Mutating a nanobody against an ASCH domain protein

The target is an ASCH domain-containing protein from Rhodobacterales.

Target sequence: MATLHLPLKGVYFDQIKSGEKVEEYRLATPFWVKRIEGREYDGIELAKGYPPKGDTSRRITRQWRGYRKTTITHPHFGPDPVEVYAIRVNP

Starting nanobody, numbered sequentially along its chain: QVQLQESGGGLVQPGGSLRLSCAASGSTFFILLMGWYRQAPGKQRELVAAIARDGDTLYADSVKGRFTISRDNAKNTVYLQMNSLKPEDTAVYYCTAEVFSELRLYWGQGTQVTVSS

In silico complex, binder last:
Amino acid sequence: MATLHLPLKGVYFDQIKSGEKVEEYRLATPFWVKRIEGREYDGIELAKGYPPKGDTSRRITRQWRGYRKTTITHPHFGPDPVEVYAIRVNP
Amino acid sequence: QVQLQESGGGLVQPGGSLRLSCAASGSTFFILLMGWYRQAPGKQRELVAAIARDGDTLYADSVKGRFTISRDNAKNTVYLQMNSLKPEDTAVYYCTAEVFSELRLYWGQGTQVTVSS
Repeated sequence: MATLHLPLKGVYFDQIKSGEKVEEYRLATPFWVKRIEGREYDGIELAKGYPPKGDTSRRITRQWRGYRKTTITHPHFGPDPVEVYAIRVNP
Repeated sequence: QVQLQESGGGLVQPGGSLRLSCAASGSTFFILLMGWYRQAPGKQRELVAAIARDGDTLYADSVKGRFTISRDNAKNTVYLQMNSLKPEDTAVYYCTAEVFSELRLYWGQGTQVTVSS
């Protein structure tokens, strides 16, 4: 098994680090379907942007606790719901 | 906001090759994923290939072994090398980008690829 790597905008990284944000979303595009649907990981590495190798201050690790597949309405896709993965990143 | 500009389309004979390019501009720092979709007349858009910033790729089964996607992160540019082209590859090819945390796809204007004798 492998580690799932999730780069984030700084504000969302900080919210996950604090425990405020418990799920991280990804679009259910074919790329994310391959990486998430039916997959198991040893853990999740979350990163504040794309930090240099060895920069531990902008990386945190979480236990892989799965995901839920759900739909949201998003202005850029019109009124129709779009599918997303909500990846569990905090208890 | 991200703007995408494709180039490299054209007319080519069966068995030939083309290389598509797509340059991203604007707020490109957070681009997670770039890729190519195509749409043939009367058909829905379909994924051709995608590449993440870390270099991980995905290809449609119909193009595996013939097409190669690559990415130059310094130029915010993605390339699609298309070899052994067939008439069924004829389509408008669209560059796409996914920006993390925005839950949307950005689309280019499209570039026509025509594979014909």

All structures and binding outcomes here are computed predictions, not laboratory measurements.

Step 1. E98Q+E102A, both in CDR3, sharply decreases predicted affinity. In the starting design, our first reference, E98 hydrogen-bonds to the target's W32 and E102 forms a salt bridge with its K9. The mutant cannot be placed reliably on the target. Losing negative charge may be the problem, though either mutation could be responsible.

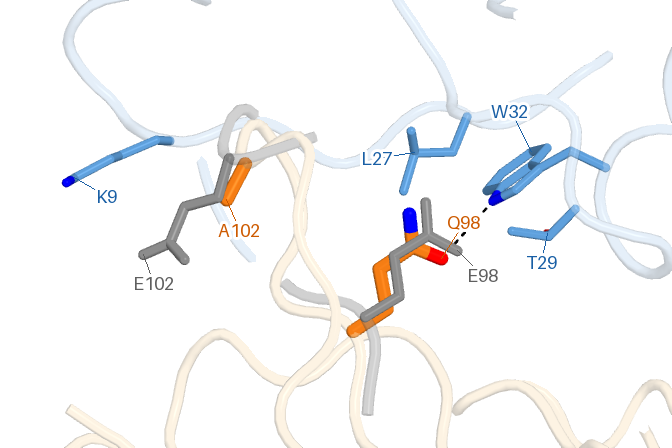
E98Q+E102A near target K9, T29 and W32, with old side chains in gray, new ones in orange and target residues in blue. Only one of the repeated predictions is pictured each time, with dashes for its possible hydrogen bonds; the text goes by what most predictions agree on, which may be fewer bonds.

Step 2. With L103N, predicted affinity decreases. This CDR3 leucine lies against the target's strand residues Y25, R26 and L27, whereas asparagine meets target I72 and H74 instead. The likely lesson is that a small polar amide cannot replace a hydrophobic side chain on that strand.

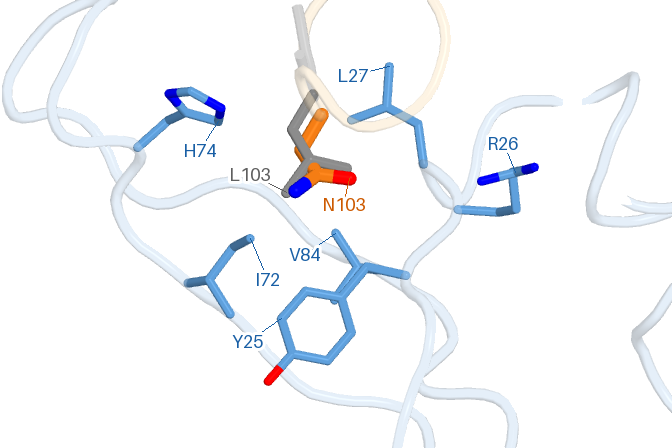
L103N with target Y25, R26, L27, I72 and H74.

Step 3. I31L+D56W also decreases predicted affinity. In CDR1, position 31 keeps its backbone hydrogen bond to target Y50. In CDR2, tryptophan trades D56's salt bridge with target R35 for packing on F31, K34 and R35, while the nanobody's L58 loses touch with the first two. The big ring may cost a charge pair and crowd its neighbor.

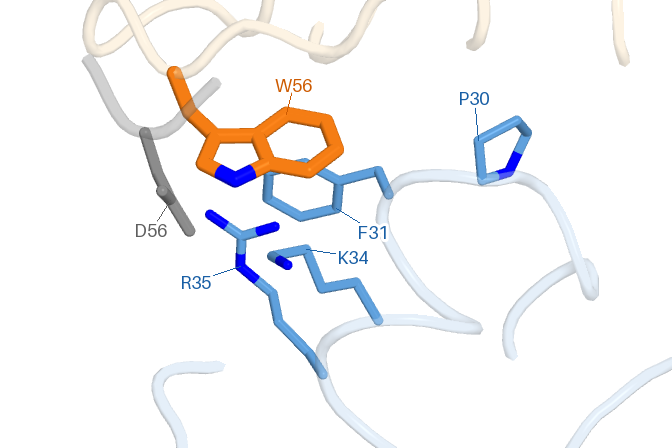
D56W with target F31, K34 and R35.

Step 4. D54L+L105I leaves predicted affinity about the same. D54 in CDR2 has no stable partner, and leucine there reaches target Y50. In CDR3, isoleucine rests on target L27 just as leucine does, although the nanobody's R104 lets go of target F77. The reference is unchanged.

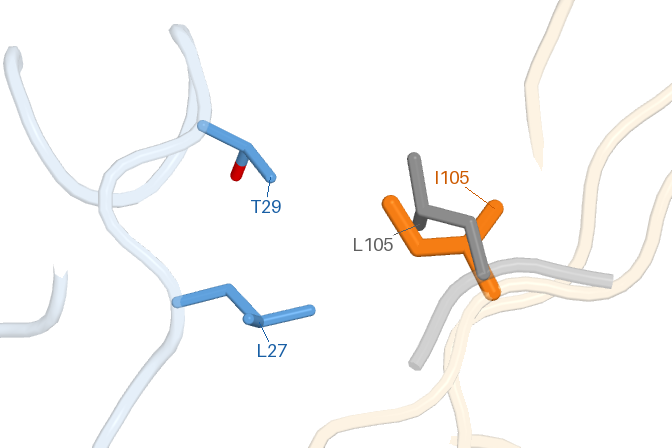
L105I with target L27 and T29.

Step 5. F30H makes little difference to predicted affinity. Either ring at this CDR1 position leans on target K9, so the contact does not seem to depend on phenylalanine's greater hydrophobicity.

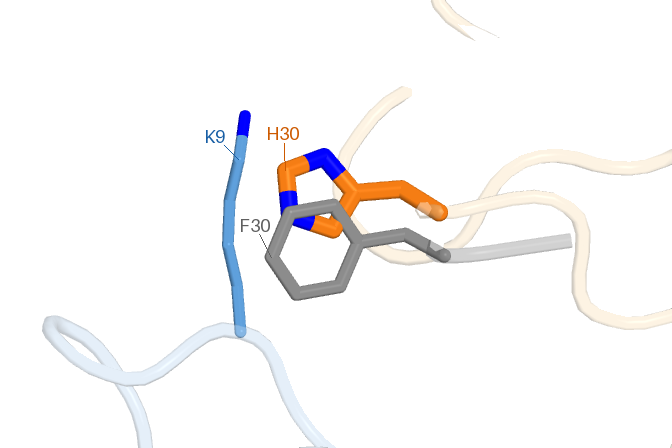
F30H beside target K9.

Step 6. Predicted affinity holds roughly steady with R53F+L58M in CDR2. Phenylalanine takes over arginine's contact with target Y50, and methionine covers the same helical patch as leucine, target P30, F31 and K34. These preserved contacts fit the flat result, and the starting design remains the reference.

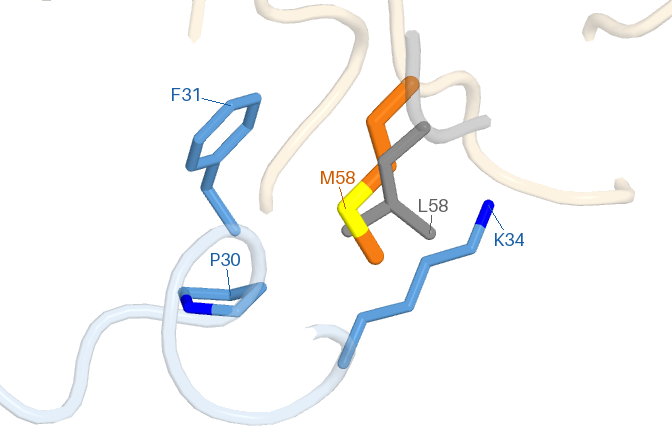
L58M with target P30, F31 and K34.

Step 7. L32K+L105N brings a large decrease in predicted affinity. In the reference, L32 in CDR1 touches target P7 and W32, and L105 touches target L27. The mutant has no dependable binding arrangement to inspect. A lysine near the target's positive R26 could be repelled, and asparagine is a poor partner for leucine, but the two effects cannot be separated.

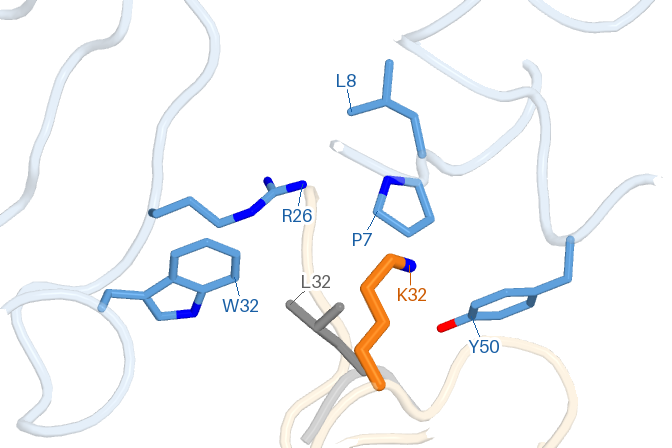
L32K with target P7, R26, W32 and Y50.

Step 8. L33I+R53I increases predicted affinity and becomes the reference. In CDR1, isoleucine keeps L33's contact with target F31 and adds W32, while I53 stays on target Y50. A branched side chain may fit the aromatic pair better, and removing arginine may help against a positively charged surface. The gain comes even though E102 loses its salt bridge with target K9.

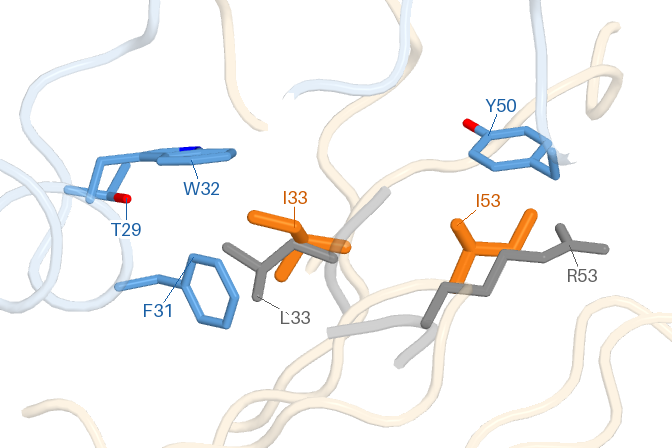
L33I+R53I with target F31, W32 and Y50.

Step 9. Predicted affinity decreases with L32Y+F100W. Tyrosine adds target W32 to the P7 contact that leucine makes in the current reference. In CDR3, tryptophan retains target P7 and L8 but loses K9. Both larger side chains sit by the same target proline, so crowding is a plausible explanation.

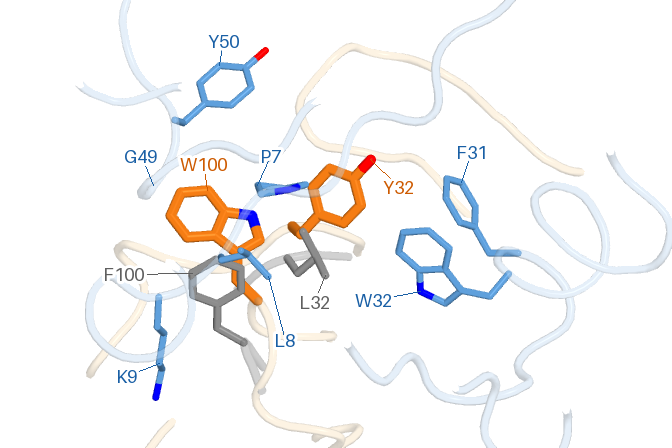
L32Y+F100W with target P7, L8, K9 and W32.

Step 10. F30H+I53H has no clear effect on predicted affinity. Position 30 switches from target Y50 to K9, and position 53 stays on Y50. Elsewhere, I31 gains a backbone hydrogen bond to target Y50, D54 pairs with target R35 and S101 touches target K9, while R104 loses target F77. The new contacts bring no net benefit, so the reference stays.

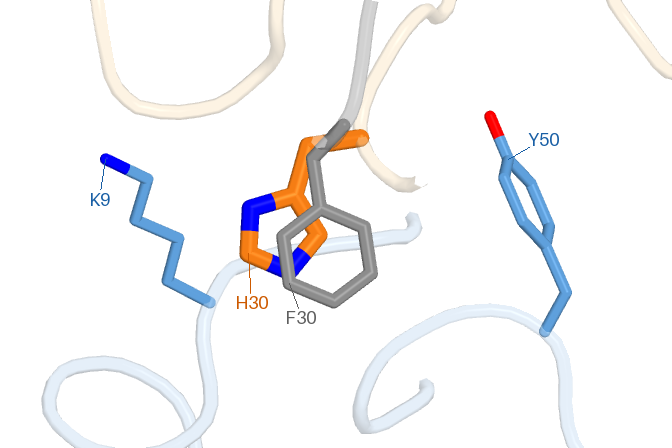
F30H with target K9 and Y50.

Step 11. A52V+L58R, both in CDR2, decreases predicted affinity steeply. The reference sets A52 against target F31 and L58 across target P30, F31 and K34, but the mutant's position is too uncertain to show contacts. Valine may be too bulky for the alanine's space, or arginine may be repelled by the target's K34 and R35.

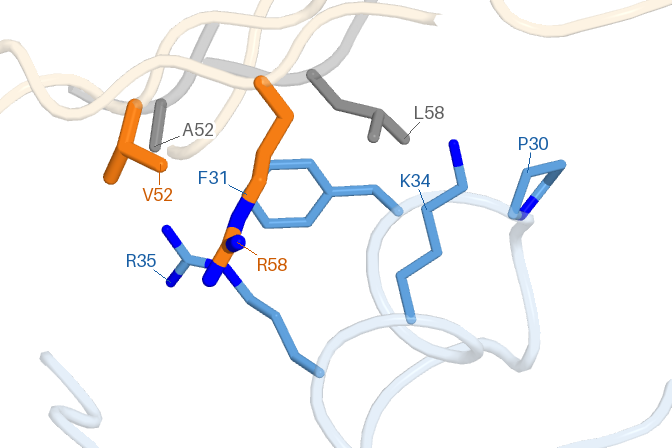
A52V+L58R with target P30, F31, K34 and R35.

Step 12. With L32E+S101D, predicted affinity increases, giving a new reference. E32 keeps target P7, adds W32 and forms a salt bridge with R26. In CDR3, serine touches only target Y12, whereas aspartate also packs against L8 and K9, hydrogen-bonds to the K9 backbone and pairs with R26. Engaging that arginine from two loops probably outweighs D101's closeness to the target's negative E24. Meanwhile, D54 pairs with target R35, T57 makes a backbone hydrogen bond with target K34, and E98 moves its hydrogen bond from target W32 to T29.

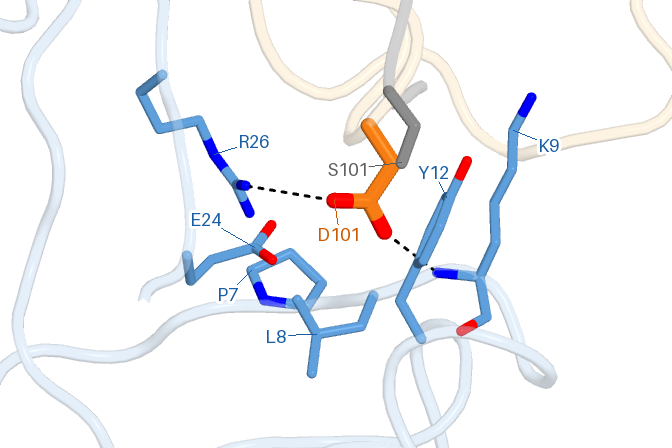
S101D with target K9, Y12, E24 and R26.

Step 13. E102L+L105Y decreases predicted affinity. Leucine gives up E102's salt bridge with target K9, present again in this reference, for a backbone hydrogen bond to target H74. Where L105 only grazes target L27 and F77, tyrosine packs on both and on T29, with a backbone hydrogen bond to H76. But D101 loses its bonds to target R26 and the K9 backbone, suggesting that CDR3 gains new contacts at the expense of better ones.

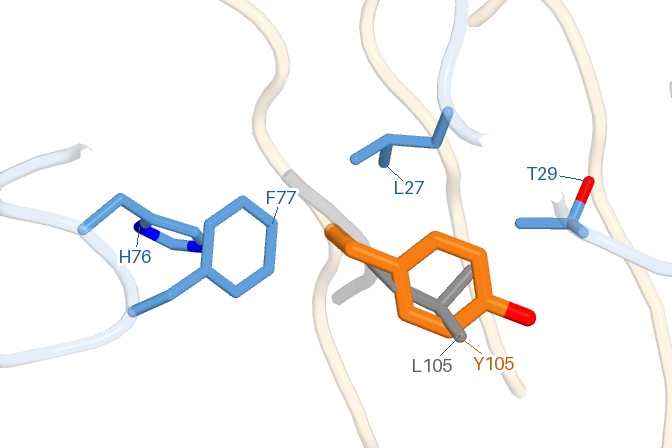
L105Y with target L27, T29, H76 and F77.

Step 14. F30G increases predicted affinity and is carried forward. Phenylalanine rests on target Y50, which glycine hardly reaches, and the nanobody's F100 now packs there instead. Since histidine at 30 makes little difference, the benefit may come from removing the ring altogether, clearing space or letting CDR1 bend more freely.

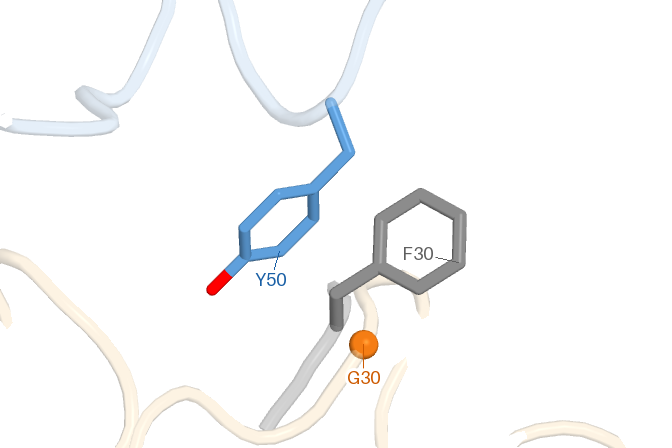
F30G beside target Y50.

Step 15. Predicted affinity increases again with I53Y+F100E, which becomes the reference. Tyrosine maintains position 53's contact with target Y50. Glutamate loses phenylalanine's contact with target K9 but keeps P7, L8 and Y50, and adds a hydrogen bond to Y50. E32 also gains a backbone hydrogen bond to that tyrosine and packs on target R26, while E102 settles against target K9. An acid plausibly suits this basic neighborhood, although Y53 may share the credit.

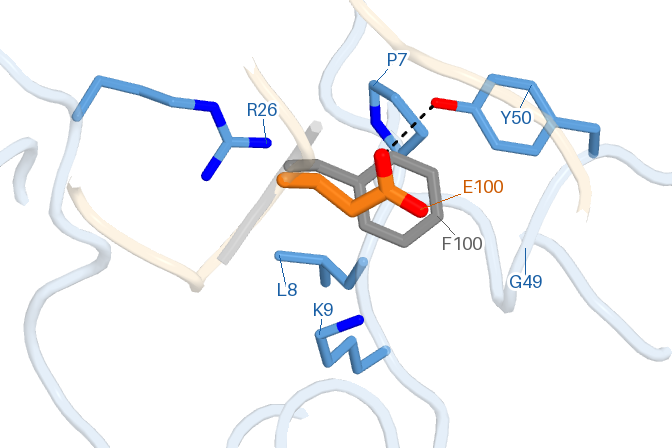
F100E with target P7, L8, K9, R26 and Y50.

Step 16. I31L+E32F causes a large decrease in predicted affinity. Either residue at 31 only brushes target Y50. Phenylalanine packs on target P7, W32 and Y50 but loses E32's salt bridge with R26 and backbone hydrogen bond to Y50. D54's pairing with target R35 also disappears. The lost glutamate is the likelier cause, though I31L is never tested alone.

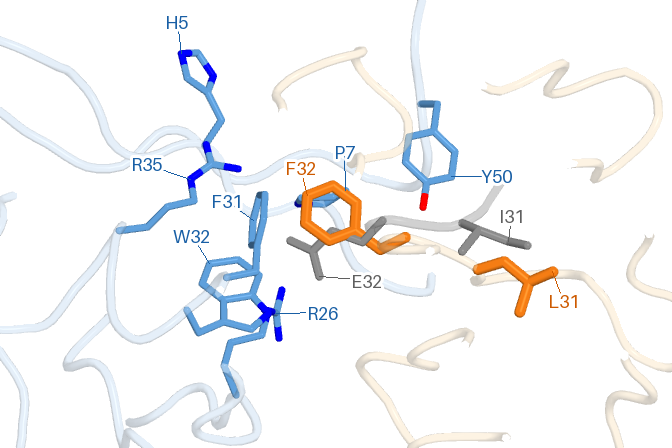
I31L+E32F with target P7, R26, W32 and Y50.

Step 17. I31W+A52S leaves predicted affinity essentially unchanged. Even tryptophan at 31 scarcely meets target Y50, and serine sits on target F31 as alanine does. Small gains, such as the nanobody's F29 touching target K9, come with small losses, such as D56 leaving target F31. The reference stands.

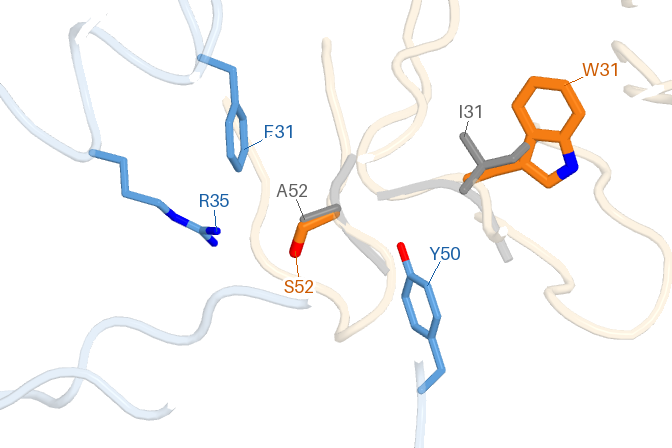
I31W+A52S with target F31, R35 and Y50.

Step 18. G30H+D101A decreases predicted affinity. Histidine puts a ring back on target Y50. Alanine still touches target K9 but loses aspartate's contact with Y12, hydrogen bond to the K9 backbone and salt bridge with R26. E32's backbone bond to target Y50 and D54's salt bridge with target R35 go too. Both mutations remove residues introduced in successful steps, so either may contribute.

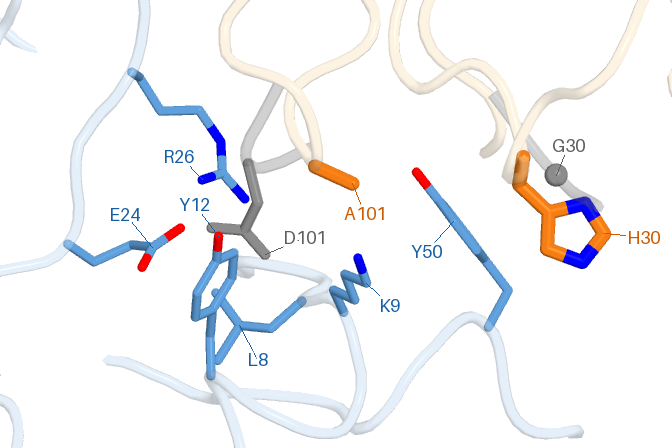
G30H+D101A with target K9, Y12, R26 and Y50.

The best design is the one from step 15, which differs from the start by F30G+L32E+L33I+R53Y+F100E+S101D. Its predicted affinity is far higher, and its interface is modelled with confidence.

Final sequence: QVQLQESGGGLVQPGGSLRLSCAASGSTFGIEIMGWYRQAPGKQRELVAAIAYDGDTLYADSVKGRFTISRDNAKNTVYLQMNSLKPEDTAVYYCTAEVEDELRLYWGQGTQVTVSS

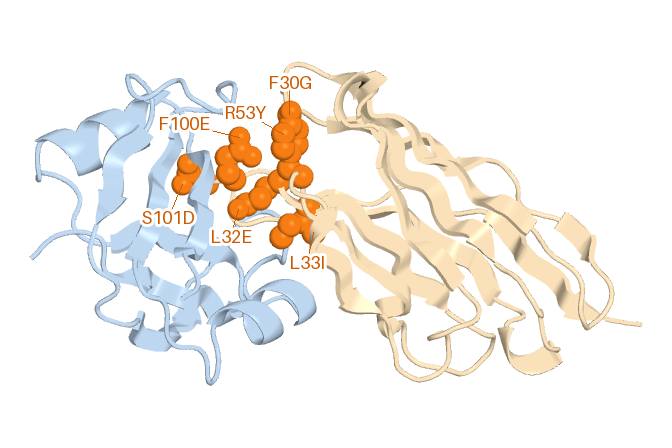
The final complex, with the target in pale blue, the nanobody in pale orange and side chains that differ from the start as orange spheres.

The predictions favor a binder that meets this target's positive charges with acids. The nanobody's E32 and D101 pair with target R26, E102 with target K9, and D54 and D56 with target R35. E98 and E100 add hydrogen bonds to target T29 and Y50, respectively. Most of this evidence comes from paired mutations, so the pattern is firmer than any one residue's contribution.

The predictions also favor moderately sized hydrophobic side chains: I33 on target F31 and W32, L58 (or methionine) on target P30, F31 and K34, and L103 along target Y25 and R26. Position 30 does best as glycine, and 52 tolerates small residues, alanine or serine. Position 53 reaches target Y50 with every side chain tried, and ends as tyrosine.

What the predictions discourage is asparagine at 103 and, with less certainty, positive charges at 32 or 58, aromatic rings at 32, tryptophan at 56 or 100, and trading the interface's acids for extra packing.